# Reshaping a nanobody against a Lactococcus helix-turn-helix protein

The target is a helix-turn-helix transcriptional regulator from Lactococcus, possibly just one domain of it: MTKTKLQIMREKKGLTVRELAEKMSENRQWLGNYMAKIEAIEQGASIHCFSDYGIKHLAQVLGCSVDELVEEE

The starting binder is a nanobody, numbered sequentially rather than by an antibody scheme: EVQLVESGGGLVQPGGSLRLSCAASGFFFSFFYMSWVRQAPGKGLEWIGRINPTGSTKYNPSLQSLVTISRDNSKNTLYLQMNSLRAEDTATYYCARINIKGGLTSDYWGQGTTVTVSS

Predicted complex (target, then binder):
């Protein structure tokens, strides 16, 4: 199965799903929501379940560009 | 378990309009691209269009003037509005969930709802 761009970049950074979600969370009460979204995207959900800000934040945490995370339509 | 249940099909006169619904359960509906596909009797599958989590749509160019896809994430429901229906629009209409792995392919399908356009 082809890995999503998000999974590729997360694995390149050496982060688990939980560790990525922790870096995204400025308030631990949102950790579960971030984990659910990351897990879903890696199983084929749309990264657009994150807001535009959230996608930019993912790119910042992963040290990559937004284009490296967003799948072609 | 993922379930998609289409409804709203039936007999409609040429020139009429119809709105189909697709009730989703067993997954986070608001996270996924969703699509509509149809199959006329004795013919292959024809893609109608898709919609992302925030409502951005893309349509089959041959159908885009006749159809509108929308979604209500609070109700886990996908919609297909069809206008100016013709006999050639007679088909079974399917709701499908899109998996972005491997290029926006459908991974789960509903049972379909049948639309018959006849005078």
């Amino acid at each position: 199965m082809t890995k999503t761009k998000l999974q590729i970049m997360r694995e390149k950074k050496g982060l688990t799903v939980r560790e990525l979600a922790e870096k995204m969370s400025e308030n631990r009460q949102w950790l579960g929501n971030y984990m659910a979204k990351i897990e879903a995207i890696e199983q084929g959900a749309s990264i657009h379940c994150f807001s535009d800000y959230g996608i930019k934040h993912l790119a910042q945490v992963l040290g990559c560009s937004v284009d490296e995370l967003v799948e072609e339509e | 378990e993922v379930q998609l249940v289409e409804s709203g099909g039936g007999l409609v006169q040429p020139g009429g309009s119809l709105r189909l619904s697709c009730a989703a359960s067993g997954f986070f509906f608001s996270f996924f691209y969703m699509s509509w596909v149809r199959q006329a009797p004795g013919k292959g599958l024809e893609w109608i269009g898709r919609i992302n989590p925030t409502g951005s749509t893309k349509y089959n160019p041959s159908l885009q003037s006749l159809v509108t896809i929308s979604r209500d994430n609070s109700k886990n429901t996908l919609y297909l509005q069809m206008n100016s229906l013709r006999a050639e629009d007679t088909a079974t209409y399917y709701c499908a969930r899109i998996n972005i792995k491997g290029g926006l392919t459908s991974d789960y399908w509903g049972q379909g709802t049948t639309v018959t356009v006849s005078s």

Nothing here rests on binding measurements; every structure and effect is a prediction.

## Around the target's G44 loop

Which is predicted to bind more strongly, P53->S/N99->L or the starting nanobody? The variant appears stronger, and it becomes the parent sequence, the design that further replacements build on.

In CDR2, P53 rests against the target's S46, H48 and C49, whereas serine only grazes S46 and H48. In CDR3, leucine gives up N99's hydrogen bond to the target's Q43 backbone but stays against G44. The binder's Y33 also reaches the target's E73, while a few contacts elsewhere fade. Leucine may suit the exposed backbone around a glycine, though the contacts do not clearly explain the gain.

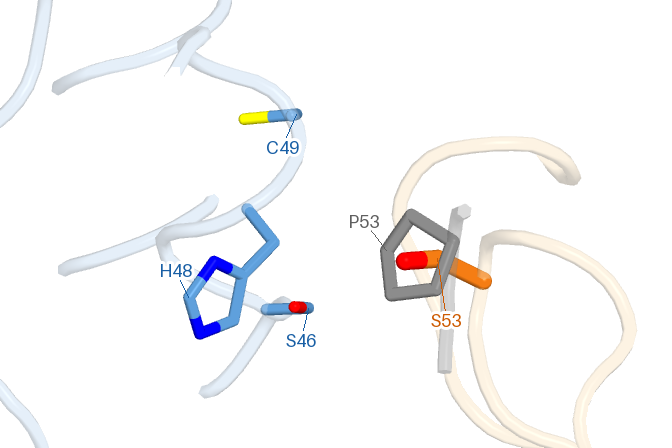
P53->S beside the target's S46, H48 and C49, with the old side chain gray, the new one orange and target residues blue. These views use one predicted model apiece and draw its polar contacts as dashes; the text counts only contacts that most of the models share.

Is L99->V/G102->N/G103->V bad news for binding? Yes, predicted binding suffers badly, and the parent sequence stays.

V99 still meets the target's G44, and N102 gains a backbone hydrogen bond with E71. But V103 loses glycine's light touch on the target's E72 and E73, and the binder's K58 loses its salt bridge to E73. Glycine permits bends that other residues resist, so CDR3 may now fit this acidic tail less well.

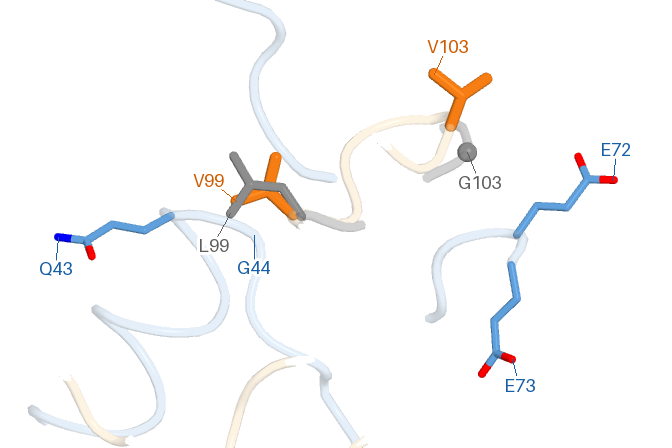
L99->V and G103->V with the target's Q43, G44, E72 and E73.

Is there any binding benefit from F32->W/I100->V? Yes, a predicted benefit, and both replacements join the parent sequence.

In CDR1, F32 contacts only the target's A45, while the larger tryptophan spreads across Q43, G44 and A45. V100 keeps the backbone hydrogen bond with the target's G44 and the contact with E71, but lets go of S46. A broad ring plausibly covers this small-residue loop better, although the round does not separate the two changes.

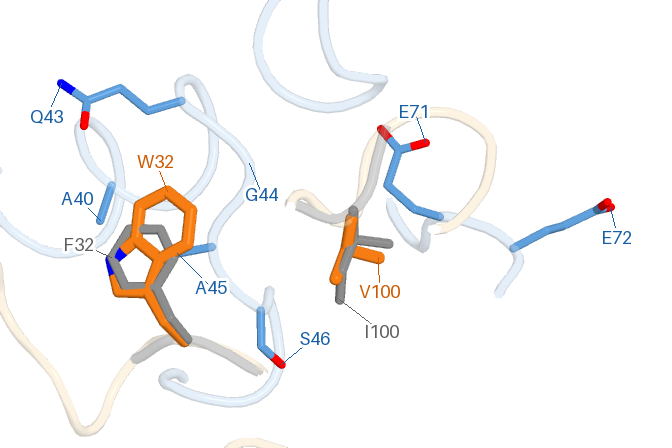
F32->W and I100->V with the target's Q43 to S46, E71 and E72.

How does W32->R/V100->Y/K101->L rank against the parent sequence? The parent is predicted to bind far more strongly.

The variant cannot be placed reliably on the target, so its contacts are unknown. It removes the W32 ring, enlarges the compact V100, and replaces K101, which hydrogen-bonds to the target's T2 backbone and leans on T4. Any of these could be responsible.

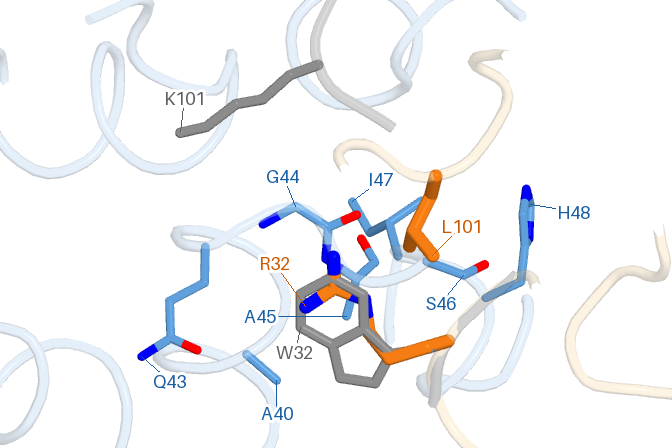
W32->R and K101->L, laid onto the parent's pose, with the target's A40 and Q43 to H48.

Does F28->L/W32->F/I98->Q hurt binding? Yes, modelled binding drops sharply.

In the parent sequence, F28 lies against A36 on a target helix, W32 covers the target's G44 loop, and I98 brushes G44. No dependable binding arrangement emerges for the variant, so lost hydrophobic coverage is only a possible explanation.

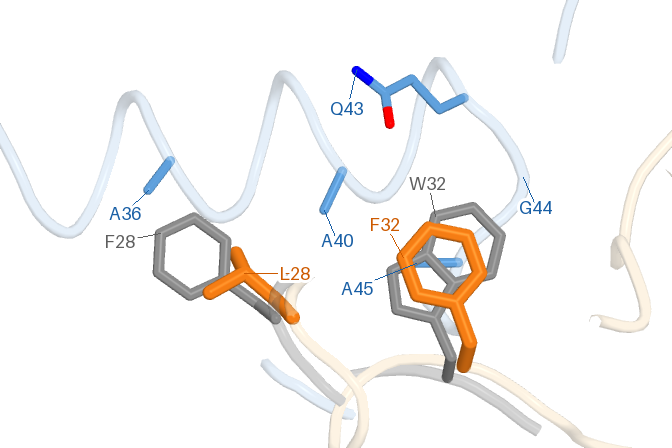
F28->L and W32->F with the target's A36, A40 and Q43 to A45.

## Between the target's loop and its acidic tail

Does binding gain anything from W32->F/V100->I/L104->E? No, the combination is a large predicted liability.

F32 falls short of the target's Q43, while I100 adds contacts with S46 and E72. E104 loses leucine's hold on the target's E73. The binder's Y33 hydrogen bond and R50 salt bridge to E73 vanish too, as does G103's backbone bond with the target's E72. A likely reading is that the added negative charge repels a tail made of glutamates.

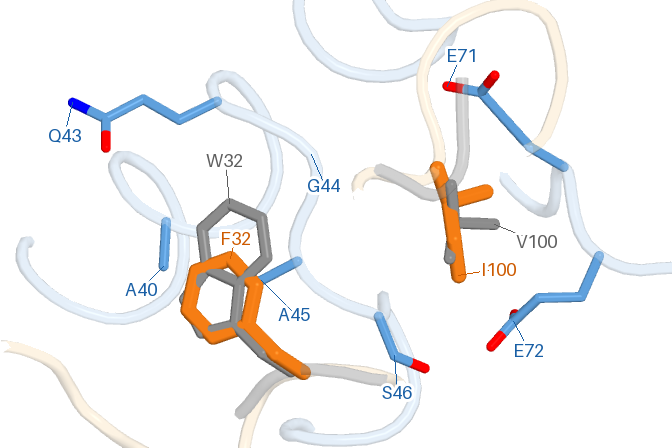
W32->F and V100->I with the target's Q43 to S46, E71 and E72.

Which should hold the target more tightly, W32->F/L99->Q or the parent sequence? The prediction favors the parent.

Q99 makes a hydrogen bond to the target's Q43 backbone and sits closer against G44 than leucine does. Meanwhile the smaller ring at 32 loses the target's Q43, and the binder's S53 loses its hydrogen bond to the target's S46. The new polar contact apparently does not make up the difference.

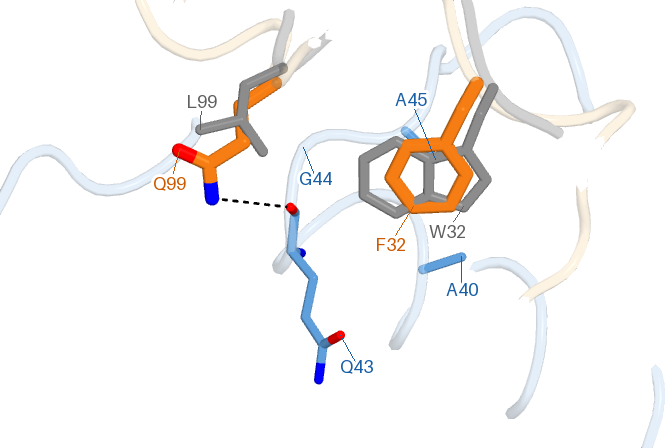
W32->F and L99->Q with the target's A40, Q43, G44 and A45.

Is L99->N/G103->N a problem for binding? Yes, binding is expected to weaken.

N99 recovers its original hydrogen bond to the target's Q43, but N103 loses glycine's backbone pairing with E72. The binder's K101 and G102 also lose their bonds to the target's T2 and E71, respectively. A side chain at 103 may disturb this whole stretch of CDR3.

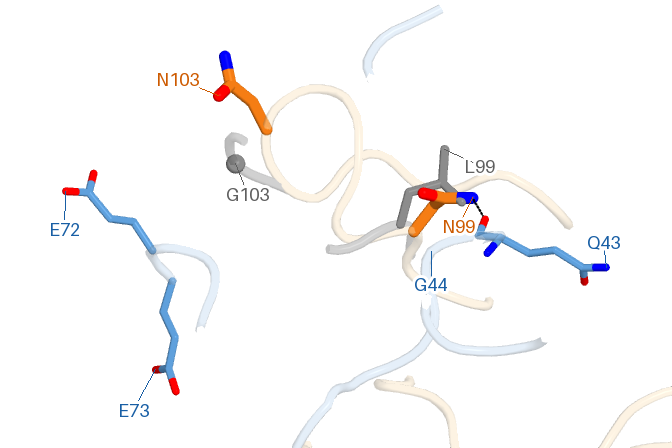
L99->N and G103->N with the target's Q43, G44, E72 and E73.

Can V100->Q/G103->Y help binding? No, it carries a heavy predicted cost.

Q100 retains the backbone bond with the target's G44 but lacks valine's contact with E71. Y103 finds no stable partner, leaving the target's E72 without its backbone bond, and the binder's K101 again releases T2 on the target. Both side chains are bigger, yet they engage less of the target, perhaps because the loop must shift to accommodate them.

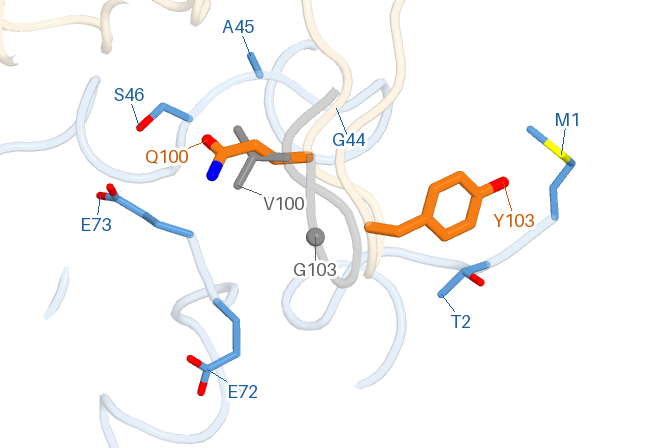
V100->Q and G103->Y with the target's T2, G44 to S46, E72 and E73.

Between W32->F/S53->V/L104->R and the parent sequence, which looks stronger? The parent, by a wide computed margin.

V53 trades serine's hydrogen bond to the target's S46 for nonpolar contact with S46 and H48, and F32 again misses Q43. Arginine seems a natural partner for the target's E73, but R104 simply lies against it, as leucine does. The binder's K101 and G103 lose their bonds to the target's T2 and E72, suggesting that complementary charge cannot stand in for fit.

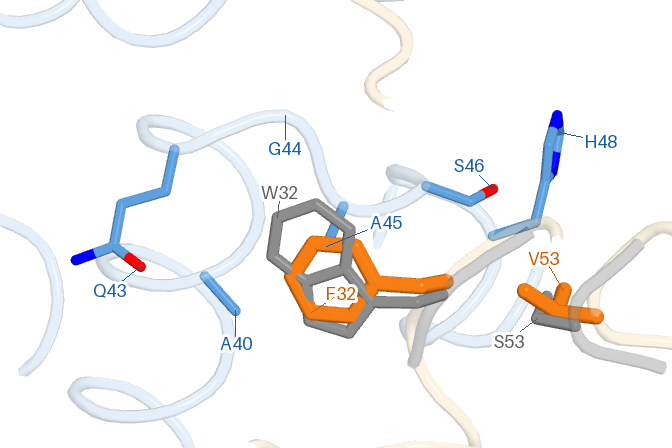
W32->F and S53->V with the target's Q43 to S46 and H48.

Does G102->S/L104->S set binding back? Yes, predicted binding declines.

S102 only skims the target's E71, where glycine makes a backbone hydrogen bond, and S104 has no lasting contact with E73. The binder's V100 also comes away from E71. Even the unchanged G103 loses its bond to the target's E72, so that pairing seems to depend on its neighbors.

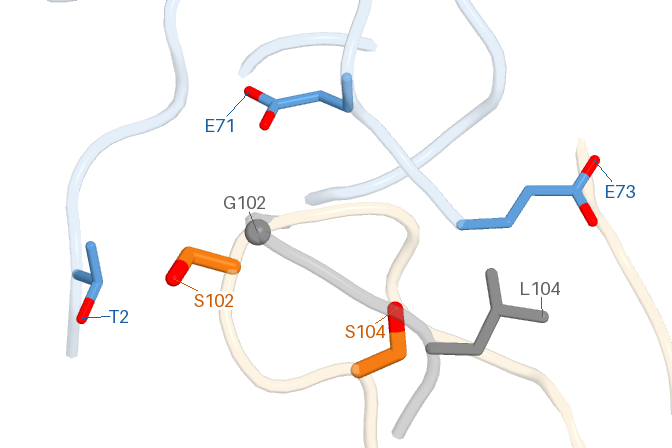
G102->S and L104->S with the target's T2, E71 and E73.

## The binder's CDR1 and CDR3

Is anything gained from F31->V/V100->K? No, predicted binding is much weaker.

The parent's F31 nestles against the target's K37, A40 and C49 while its backbone pairs with S46. Valine probably cannot span that surface. Lysine at 100 might seem to suit the target's E71, but the modelled complex is too uncertain to show what either replacement does.

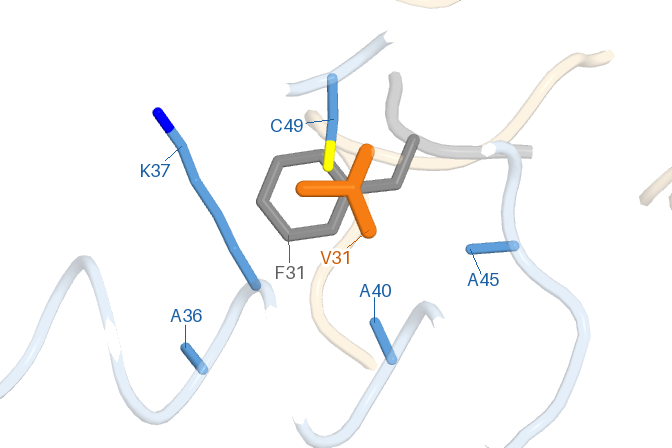
F31->V with the target's A36, K37, A40, A45 and C49.

Where does F28->M/V100->K/K101->Y stand against the parent sequence? Far behind in predicted binding.

A flexible chain replaces the ring on the target's A36, while the lysine effectively moves from 101, where it engages the target's T2 and T4, to 100. The positive charge may matter less than its location, but without a trustworthy placement of the variant that remains a guess.

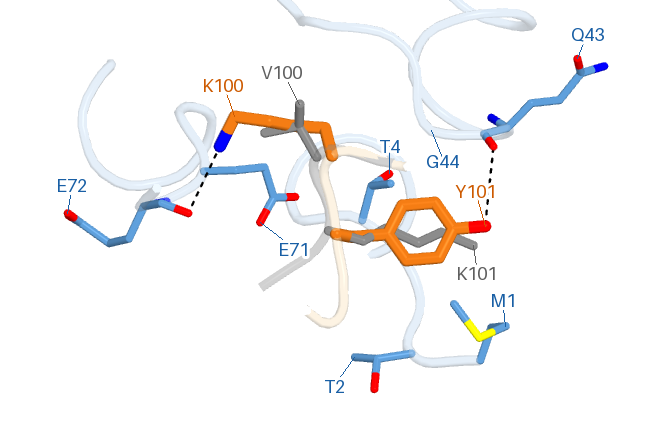
V100->K and K101->Y with the target's T2, T4, G44 and E71.

Is F31->R/G103->N/L104->F harmful to binding? Yes, severely so in the prediction.

The variant has no convincing docked position, leaving only the old contacts as a guide. Arginine would bring positive charge to where F31 meets the target's K37. The other replacements alter the residues that hold the target's E72 and E73, so the helix and tail contacts may suffer together.

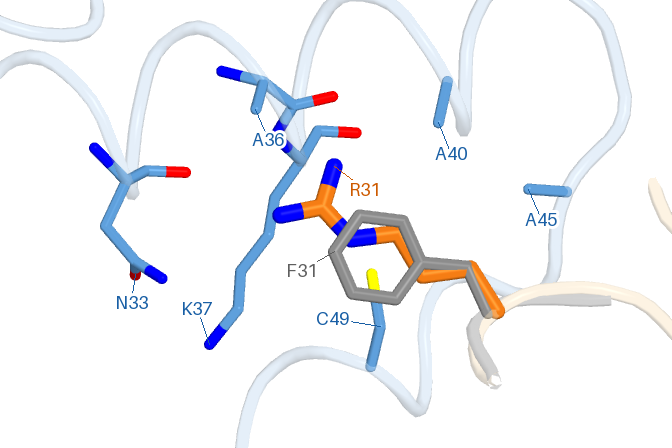
F31->R, laid onto the parent's pose, with the target's A36, K37, A40 and C49.

Does W32->Y/L99->N/V100->R offer any advantage? None; the computed penalty is large.

Tyrosine keeps a ring over the target's G44 loop, though a smaller one, and the binder's hydrophobic L99 and V100 become polar and charged. Burying such groups means stripping away water, which could be costly here. The new contacts cannot be established.

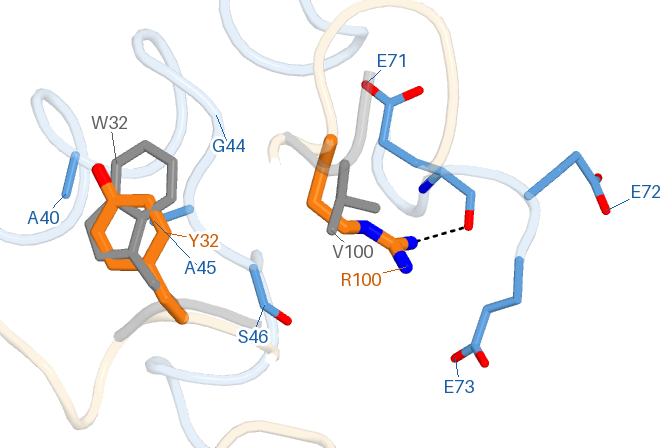
W32->Y and V100->R with the target's G44 to S46 and E71 to E73.

Which comes out ahead, V100->I/K101->P/L104->R or the parent sequence? The parent, with much stronger expected binding.

Isoleucine is a modest change, but proline removes the side chain that reaches toward the target's T2 and T4. It also constrains the backbone right beside residue 100's bond to the target's G44. That makes it a plausible culprit, though R104 may contribute and the variant's position on the target is unresolved.

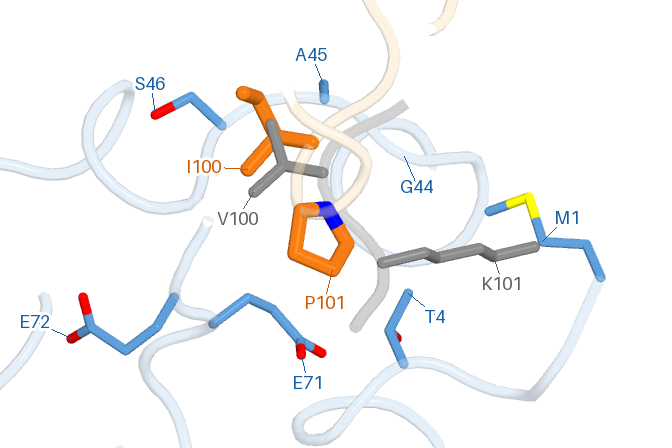
V100->I and K101->P with the target's T4, G44 to S46, E71 and E72.

## The rim and center of the interface

Is F28->Y/G103->H bad for binding? Yes, modelled binding falls.

Y28 rests on the target's A36 just as phenylalanine does. H103, however, loses the backbone bond with the target's E72, and the binder's K101 loses its bond to T2. The contacts point toward position 103, in line with the valine, asparagine and tyrosine variants there.

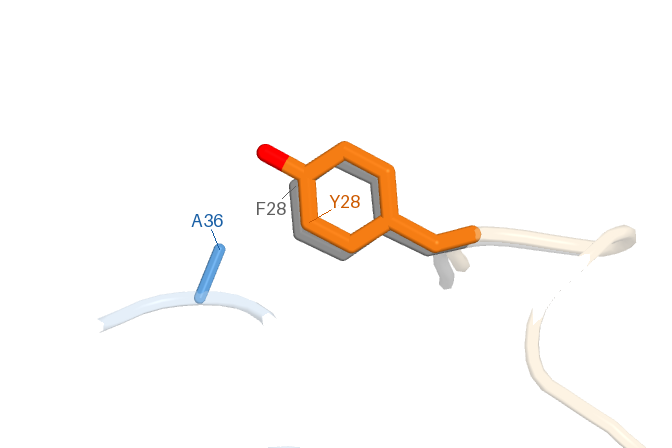
F28->Y with the target's A36.

Is there a binding benefit from S53->A/I98->L/V100->I? Yes, a predicted benefit, and all three replacements are kept.

A53 gives up serine's hydrogen bond and only brushes the target's S46, while L98 grazes G44 much as isoleucine does. I100 preserves the backbone bond with the target's G44 and the contact with E71, and extends to E73. That extra reach may help, though its share cannot be isolated. Isoleucine's return also hints that tryptophan drives the earlier gain from F32->W/I100->V.

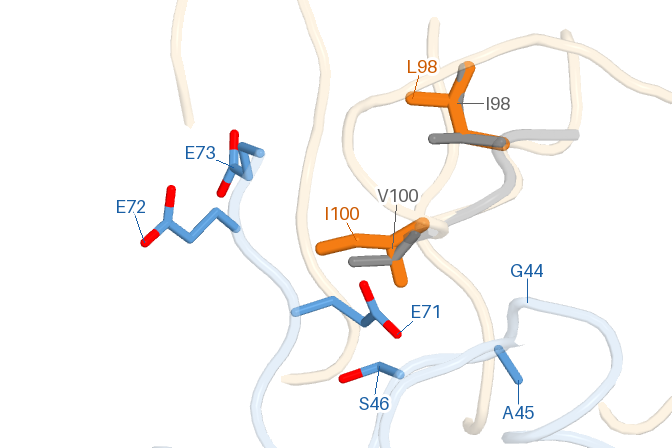
I98->L and V100->I with the target's G44 to S46 and E71 to E73.

## The interface as a whole

That round gives the best design of the run: EVQLVESGGGLVQPGGSLRLSCAASGFFFSFWYMSWVRQAPGKGLEWIGRINATGSTKYNPSLQSLVTISRDNSKNTLYLQMNSLRAEDTATYYCARLLIKGGLTSDYWGQGTTVTVSS

It differs from the start by F32->W/P53->A/I98->L/N99->L and is predicted to bind far better, with a confidently modelled interface.

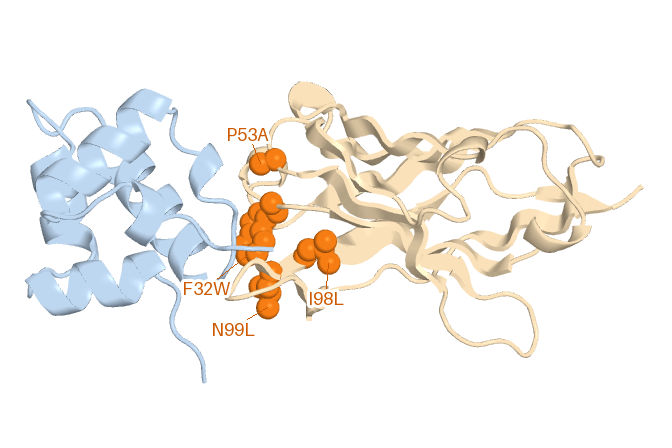
The final complex, with the target pale blue, the binder pale orange and side chains that differ from the start as orange spheres.

Every round changes several residues, so the preferences of single positions are inferences. In CDR1, the predictions favor aromatic side chains: F28 on the target's A36, F31 against K37, A40 and C49, and W32 across Q43 to A45. Every variant that gives up this tryptophan fares worse. At the binder's position 53, a small residue appears sufficient, with no need for a hydrogen bond.

In CDR3, they favor leucine at 99 and isoleucine or valine at 100, whose backbone pairs with the target's G44, followed by lysine at 101 for the target's T2 and T4. Glycines at 102 and 103 let the backbone bond to the target's E71 and E72. The binder's L104, Y33, R50 and K58 then surround E73 with nonpolar contact, hydrogen bonding and salt bridges.

The predictions argue against polar or charged residues at binder positions 99 and 100, any side chain on the two glycines, and swapping out K101 or L104, even for a charge that looks complementary. Above all, they discourage buying a new hydrogen bond at the expense of aromatic coverage or the backbone's fit along the acidic tail.